# Substitutions in a nanobody designed against a gamma carbonic anhydrase family protein

The target is a gamma carbonic anhydrase family protein from Pseudomonadota, and the sequence used may be a single domain of it.

Target sequence: ENAVLHSDAGIEMHIGDYVTIGHQAMLHGCTIGDNSLIGIQAIILNNAVIGKNCIIGANALIPEGKVIPDNSVVMGSPGKVIKTLD

The binder is a 121-residue nanobody (VHH), with this starting sequence: EVQLVESGGGLVQPGGSLRLSCAASGSIFNVLLKAWYRQAPGKGRELVAGIASSGSTDYADSVKGRFTISRDNAKNTLYLQMNSLRPEDTAVYYCAFVLRDSSGRGGHEYWGQGTLVTVSS

Predicted complex (target, then binder):
Amino acid sequence: ENAVLHSDAGIEMHIGDYVTIGHQAMLHGCTIGDNSLIGIQAIILNNAVIGKNCIIGANALIPEGKVIPDNSVVMGSPGKVIKTLD
Amino acid sequence: EVQLVESGGGLVQPGGSLRLSCAASGSIFNVLLKAWYRQAPGKGRELVAGIASSGSTDYADSVKGRFTISRDNAKNTLYLQMNSLRPEDTAVYYCAFVLRDSSGRGGHEYWGQGTLVTVSS
Repeated sequence: ENAVLHSDAGIEMHIGDYVTIGHQAMLHGCTIGDNSLIGIQAIILNNAVIGKNCIIGANALIPEGKVIPDNSVVMGSPGKVIKTLD
Repeated sequence: EVQLVESGGGLVQPGGSLRLSCAASGSIFNVLLKAWYRQAPGKGRELVAGIASSGSTDYADSVKGRFTISRDNAKNTLYLQMNSLRPEDTAVYYCAFVLRDSSGRGGHEYWGQGTLVTVSS
């Protein structure tokens, strides 16, 4: 995978277990919960929190500080939760 | 080991309609998301419409009221009905499926080759 991971000074990045990160996804100091998929060319900005078991669609934009609940499907730019999987 | 093949693209006049199909083959199980994306020349790829496993749908603002996503799970086929087409809808249209593997862990993202839609007088 050719993903870009970036963290600004003072902002931590945490990526859980079994996370799939698509080609050219750009992740800034964010948190990604276990078993989540980050689609191709998606952008996850600083302090965003992606819950467990999420699907972030290709080319989605997750704005700074956005919290995506566990088990969500997110699409679009800016990202919109369209489904919880449970 | 999933293959997606789009069809139904072509040349159409403004105001016209097209129906795109995406046939899926292979080990198709645990499908969580099916979607149509498009990419116009010189532009980035953008979401057009998506349908989650529950049947919940979402559309880009630019196509709401004109495009309808639907599916036939028995045939593993995804559709996009495009009405009231405009020149700015000209693009290569791609389908994508997101699946969990058989263990329920991780995910897999599959893409088709694309089908060209041209809206022009």

Both chains are numbered sequentially, without an antibody numbering scheme. The target site spans strand residues such as Ile55, Val73, Met75, Ile82 and Lys83, and loop residues such as Tyr18, Asn35, Leu37, Ile40 and Ala58. The starting nanobody meets it with all three CDRs and part of its framework.

None of these binders has been made or tested, and all structures and binding effects are predictions. Each step modifies the current lead, the best design so far, and is compared with it.

## Step 1: S54D, V98T, G106M and G107M

Combining S54D in CDR2 with V98T, G106M and G107M in CDR3 gives a design that ranks higher than the start. Binder Asp54 adds a salt bridge to the packing that serine made on target Lys83. Met107 replaces a glycine that only grazed the target, packing against Leu37, Asn53, Cys54 and Ile55 while its backbone hydrogen-bonds to Thr20.

Binder Met106 rests on target Tyr18, and Thr98 keeps valine's contact with Ile55 but not Leu37. Hydrogen bonds to target Asn35 from binder positions 100, 104 and 106 disappear, while Arg105 forms one. Charge pairing and added nonpolar contact plausibly help, though no single substitution can be credited. All four carry forward in the current lead.

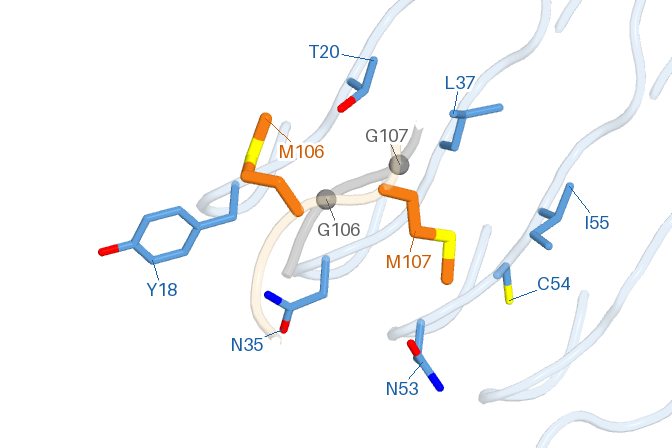
G107M and G106M near target Tyr18, Thr20, Leu37 and Ile55, with old side chains in gray, new ones in orange and target residues in blue. Only one of the repeated predictions is pictured each time, with dashes for its possible hydrogen bonds; the text counts only contacts that most of the models share.

## Step 2: M107L

With M107L in CDR3, the nanobody is expected to be a weaker binder. Leucine keeps the backbone hydrogen bond to target Thr20 and the packing on Leu37 and Ile55, but trades Asn53 and Cys54 for Ser36. Methionine's longer, unbranched chain probably follows this surface better, and it stays.

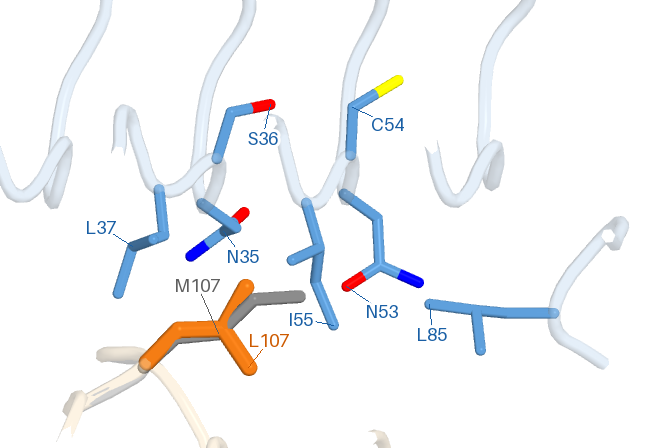
M107L among target Ser36, Leu37, Asn53, Cys54 and Ile55.

## Step 3: R100G

R100G in CDR3 ranks lower. Binder Arg100 only brushes target Asn53 and Leu85, and glycine makes no lasting contact. So small a loss explains little, although the arginine may help to shape the loop. It is retained.

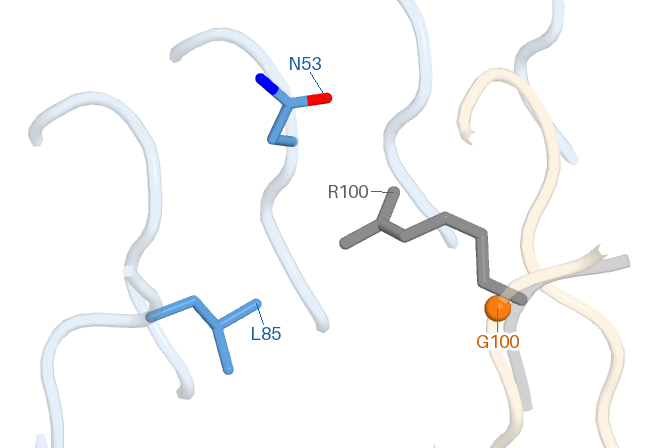
R100G beside target Asn53 and Leu85.

## Step 4: D58S

D58S in CDR2 leaves the ranking about the same. Serine lies against target Ile82 just as aspartate does, suggesting that this contact does not need a charge. The current lead keeps Asp58.

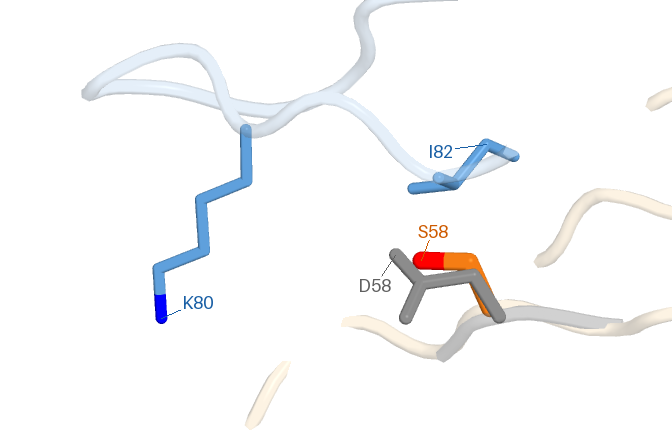
D58S near target Lys80 and Ile82.

## Step 5: D54Q

The CDR2 substitution D54Q is expected to make a weaker binder. Glutamine still packs on target Lys83, but its neutral amide cannot form the salt bridge. This points to the negative charge as the useful feature of binder Asp54, which remains.

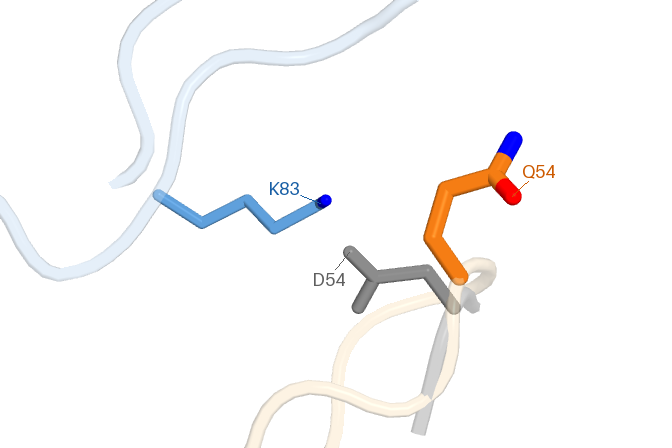
D54Q next to target Lys83.

## Step 6: R100A

Introducing R100A in CDR3 gives a design that ranks lower. Alanine has no stable contact with the target. In addition, binder Arg105 loses its backbone hydrogen bond to target Asn35, and Met107 leaves Cys54. With both glycine and alanine falling short, Arg100 may support the loop indirectly, and it is kept.

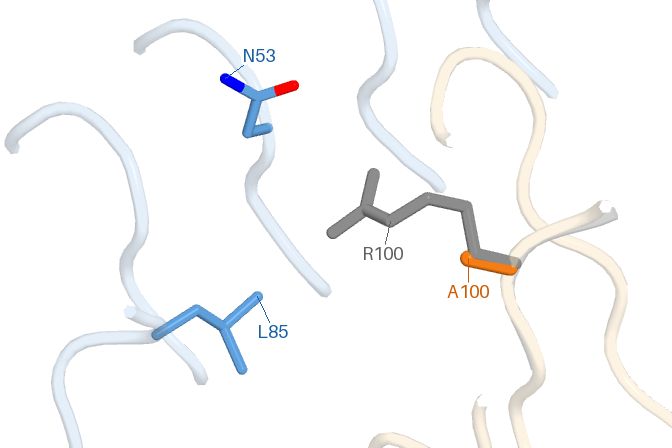
R100A beside target Asn53 and Leu85.

## Step 7: L32D

L32D in CDR1 ranks lower than the current lead. Binder Leu32 packs on target Ile55, while aspartate touches both Ile55 and Leu85. A carboxylate against these nonpolar side chains probably sheds water without finding a compensating partner. Binder Met107 and Glu109 also lose their packing on target Cys54 and Leu37, respectively. Leu32 stays.

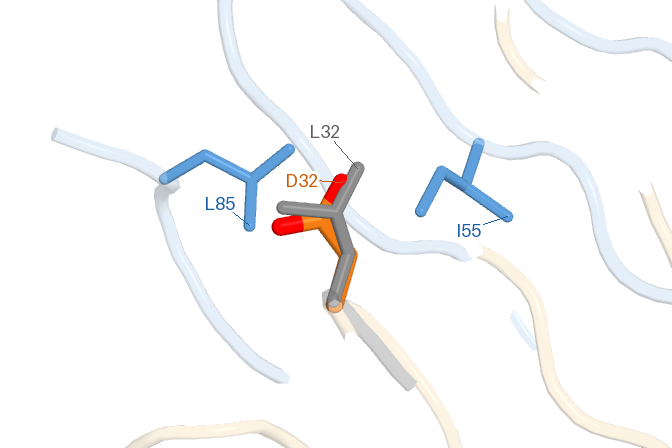
L32D against target Ile55 and Leu85.

## Step 8: L33Y, D58L, R100Q and M107F

Together, L33Y in CDR1, D58L in CDR2, and R100Q and M107F in CDR3 rank far lower. The variant has no reliable placement on the target, so its contacts cannot be read. In the current lead, binder Leu33 packs on target Ile55, Val73 and Met75, and Met107 is also closely packed. Aromatic rings might crowd these positions, but the cause cannot be isolated. None of the four is kept.

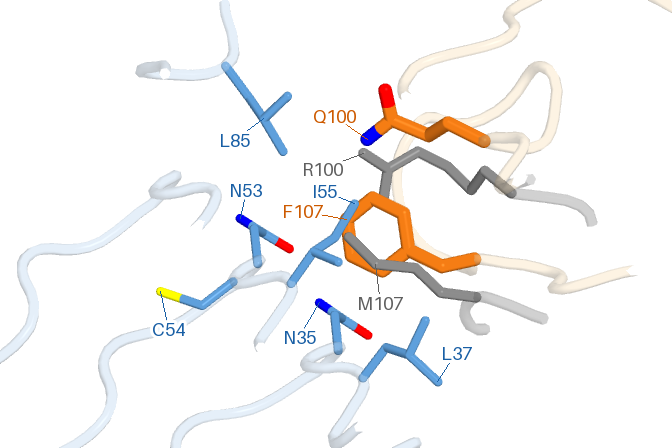
M107F and R100Q with target Leu37, Asn53, Ile55 and Leu85.

## Step 9: A52Q, D54Q, R100V and H108I

A design with A52Q and D54Q in CDR2 and R100V and H108I in CDR3 is expected to be a much weaker binder. Its position on the target is uncertain. The set enlarges binder Ala52, which sits against target Lys83, removes the neighboring charge at 54, and replaces two lightly contacting residues. D54Q is unfavorable alone, but the share of the others is unknown. The current lead is unchanged.

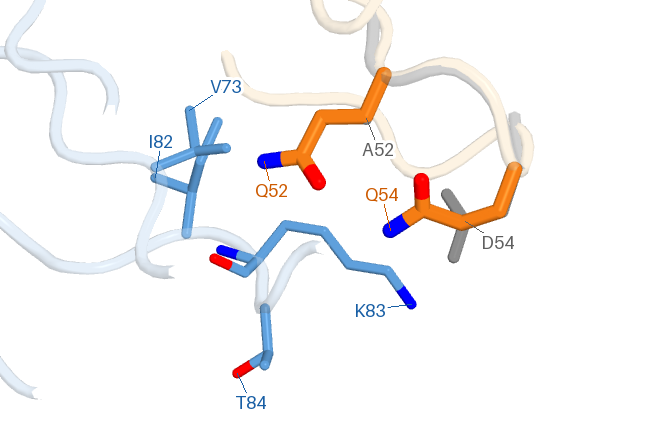
A52Q and D54Q, overlaid on the earlier design's pose, near target Val73, Ile82 and Lys83.

## Step 10: A35P, G50R, A52L and D54R

A35P in CDR1, combined with G50R, A52L and D54R in CDR2, ranks far lower. No dependable binding arrangement emerges. Binder Arg54 would put a positive charge where aspartate pairs with target Lys83, and Arg50 would add another nearby. Leucine could crowd position 52, and proline could distort the backbone at 35. These possibilities cannot be separated, and the set is dropped.

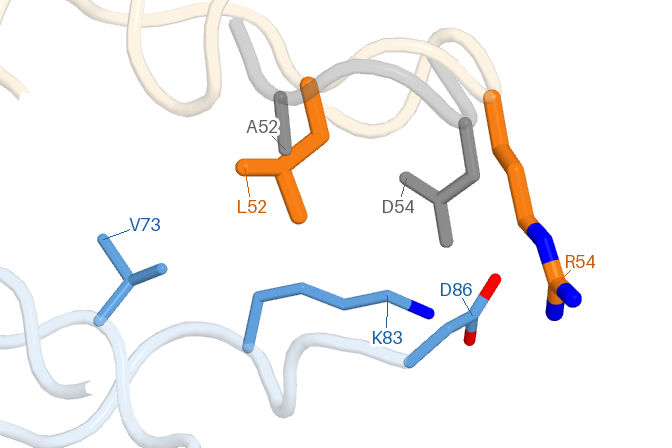
D54R and A52L, overlaid on the earlier design's pose, near target Val73, Lys83 and Asp86.

## Step 11: L32F

With L32F in CDR1, a much weaker binder is expected. Phenylalanine reaches target Leu85 as well as Ile55, but binder Leu33 loses Ile55 and Arg105 loses its backbone hydrogen bond to Asn35. Binder Thr98 and Glu109 gain contacts, so the size of the drop is not fully explained. Taken with L32D, the result suggests that both shape and nonpolar character matter here. Leu32 is retained.

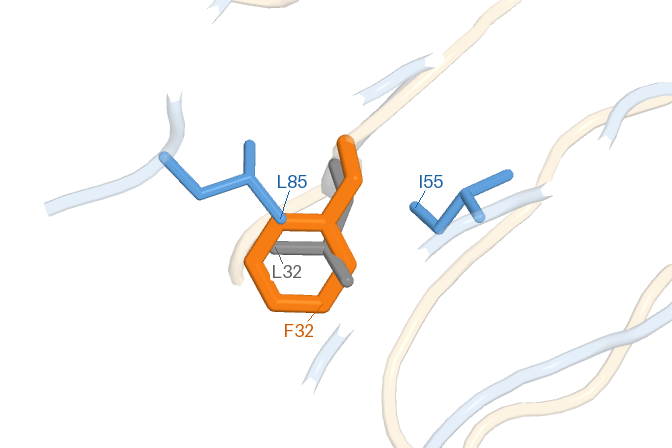
L32F against target Ile55 and Leu85.

## Step 12: G50F

G50F in CDR2 is expected to yield a stronger binder. Glycine has no persistent target contact, whereas the phenyl ring packs on target Ile82 and Lys83, apparently filling unused space. Binder Ser56 also gains a hydrogen bond to Lys83. Binder Leu33 gives up its packing on Met75, and Asp58 loosens from Ile82. This variant becomes the current lead.

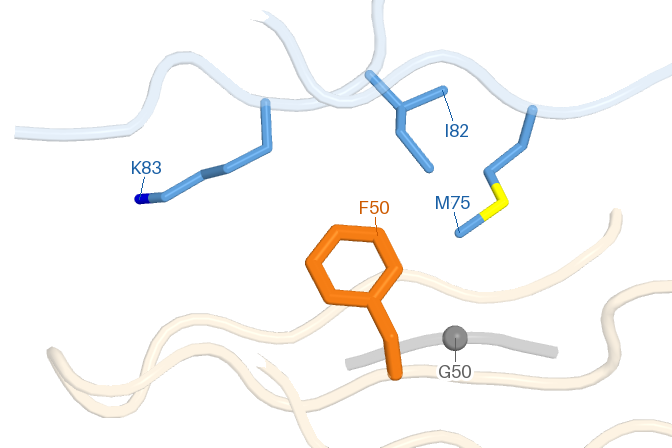
G50F with target Met75, Ile82 and Lys83.

## Step 13: M107T

The CDR3 substitution M107T ranks lower. Threonine keeps the backbone hydrogen bond to target Thr20 and the contact with Leu37, and both it and binder Arg100 gain hydrogen bonds to the Asn35 backbone. However, it no longer packs on Asn53 or Ile55. As with leucine, reach seems to be lacking, and the new polar contacts do not appear to compensate. Met107 stays.

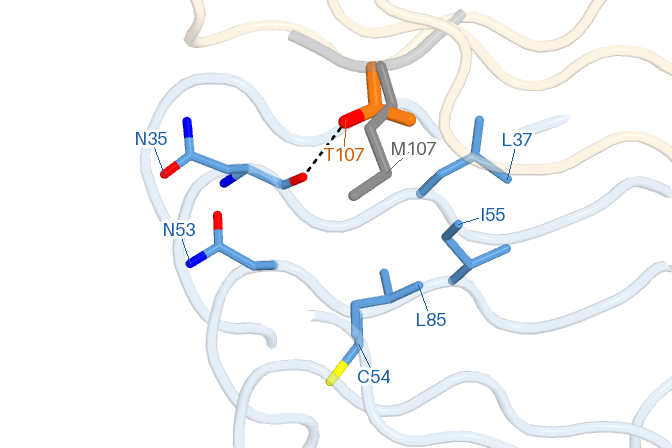
M107T among target Asn35, Leu37, Asn53 and Ile55.

## Step 14: T98I

T98I in CDR3 ranks about level with the current lead. Isoleucine keeps threonine's packing on target Ile55 and adds Leu37, without an evident benefit. The position seems to accept either a polar or a nonpolar branched side chain, and Thr98 remains.

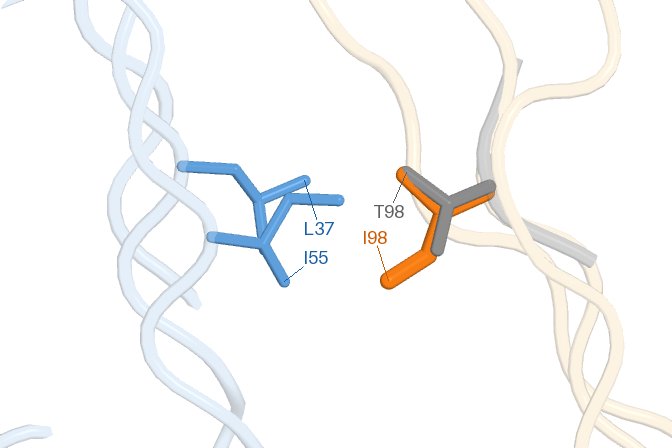
T98I beside target Leu37 and Ile55.

## Step 15: R105Y

R105Y in CDR3 makes little difference to predicted binding. Tyrosine loses arginine's hydrogen bond to target Tyr18 but keeps the packing on that ring and the backbone hydrogen bond to Asn35. The preserved contacts may be the ones that matter. The current lead keeps Arg105.

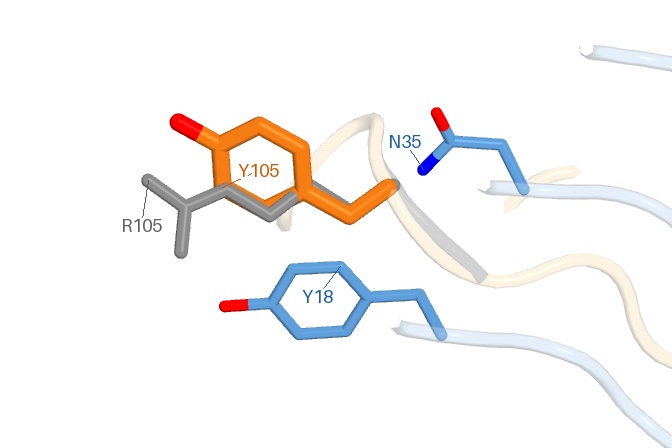
R105Y with target Tyr18 and Asn35.

## Step 16: D54E

After D54E in CDR2, the ranking is essentially unchanged. Glutamate maintains the salt bridge with target Lys83, though it also lies near the like charge of Asp86. Set against the glutamine result, this suggests that charge matters more than length at this position. Asp54 is retained.

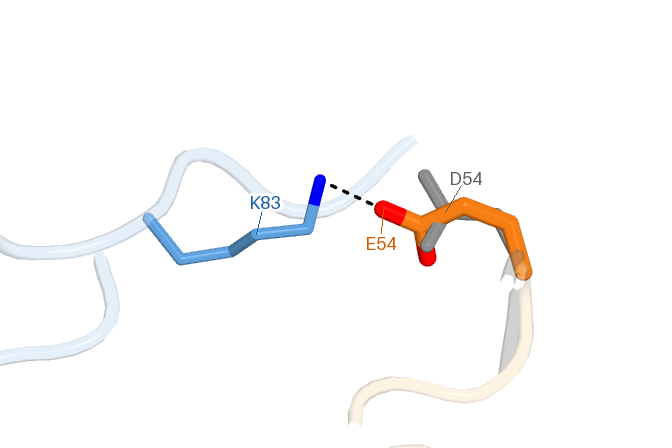
D54E next to target Lys83.

## Step 17: D58E

D58E in CDR2 ranks higher. Both acids make only glancing contact with target Ile82, so the direct contact does not explain the gain. Elsewhere, binder Phe50 adds packing on target Val73 and Met75, and Leu33 packs on Val73. The longer side chain may let its neighbors settle more closely, and Glu58 joins the current lead.

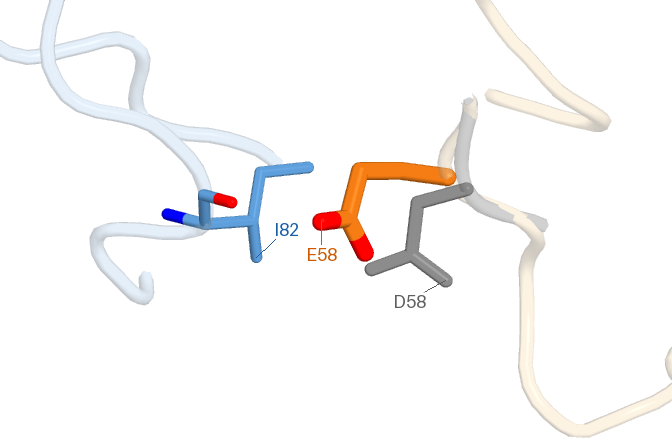
D58E near target Ile82.

## Step 18: F50W

F50W in CDR2 is expected to give a weaker binder. Tryptophan keeps the packing on target Ile82 and Lys83 but loses Val73 and Met75. Binder Leu33 also comes away from Ile55 and Val73, although Met107 regains Cys54. The larger ring probably overfills a space that suits phenylalanine, so Phe50 stays.

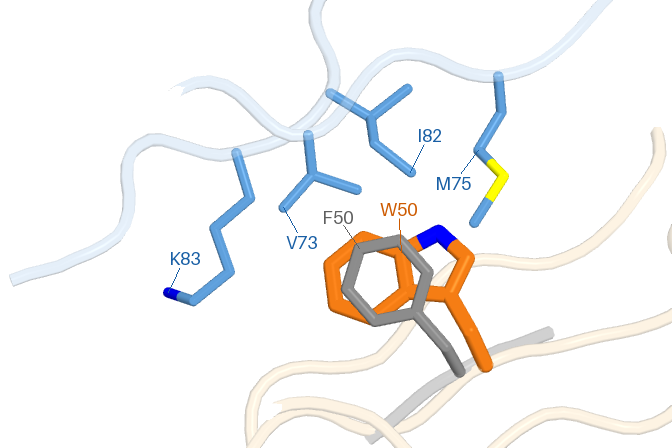
F50W with target Val73, Met75, Ile82 and Lys83.

## The final design

The best design is that of step 17, carrying G50F, S54D, D58E, V98T, G106M and G107M. It ranks far higher than the start, and its interface is predicted with confidence.

Final sequence: EVQLVESGGGLVQPGGSLRLSCAASGSIFNVLLKAWYRQAPGKGRELVAFIASDGSTEYADSVKGRFTISRDNAKNTLYLQMNSLRPEDTAVYYCAFTLRDSSGRMMHEYWGQGTLVTVSS

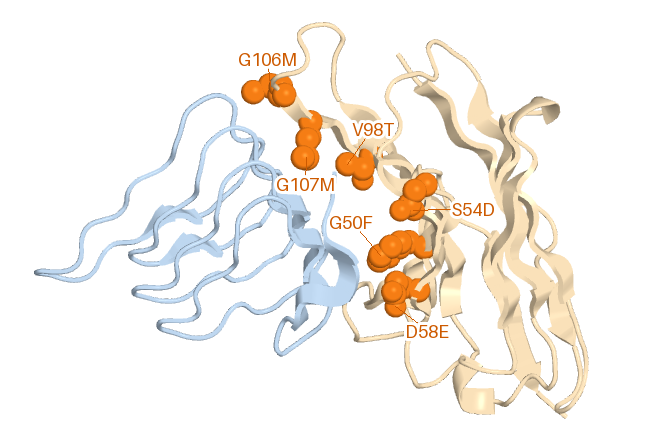
The final complex, with the target in pale blue, the binder in pale orange and side chains that differ from the start as orange spheres.

## What this target wants from a binder

The predictions favor well-fitted nonpolar side chains over the target's strands: leucine at binder position 32 on Ile55, phenylalanine at 50 across Val73, Met75, Ile82 and Lys83, and a long, flexible methionine at 107 over Leu37 and Ile55. Binder Leu33 and the framework residues Tyr37, Arg45, Leu47 and Trp111 complete the modelled interface, though none is tested alone.

An acidic residue at binder position 54, either aspartate or glutamate, is favored opposite target Lys83. Glutamate at 58 and arginine at 100 are preferred despite little direct contact. Position 98 tolerates threonine or isoleucine, and 105 accepts arginine or tyrosine against target Tyr18.

The predictions argue against aspartate or phenylalanine at binder position 32, tryptophan at 50, loss of the charge at 54, very small residues at 100 and shorter, branched residues at 107. Added bulk appears useful only where there is room for it without disturbing neighboring contacts.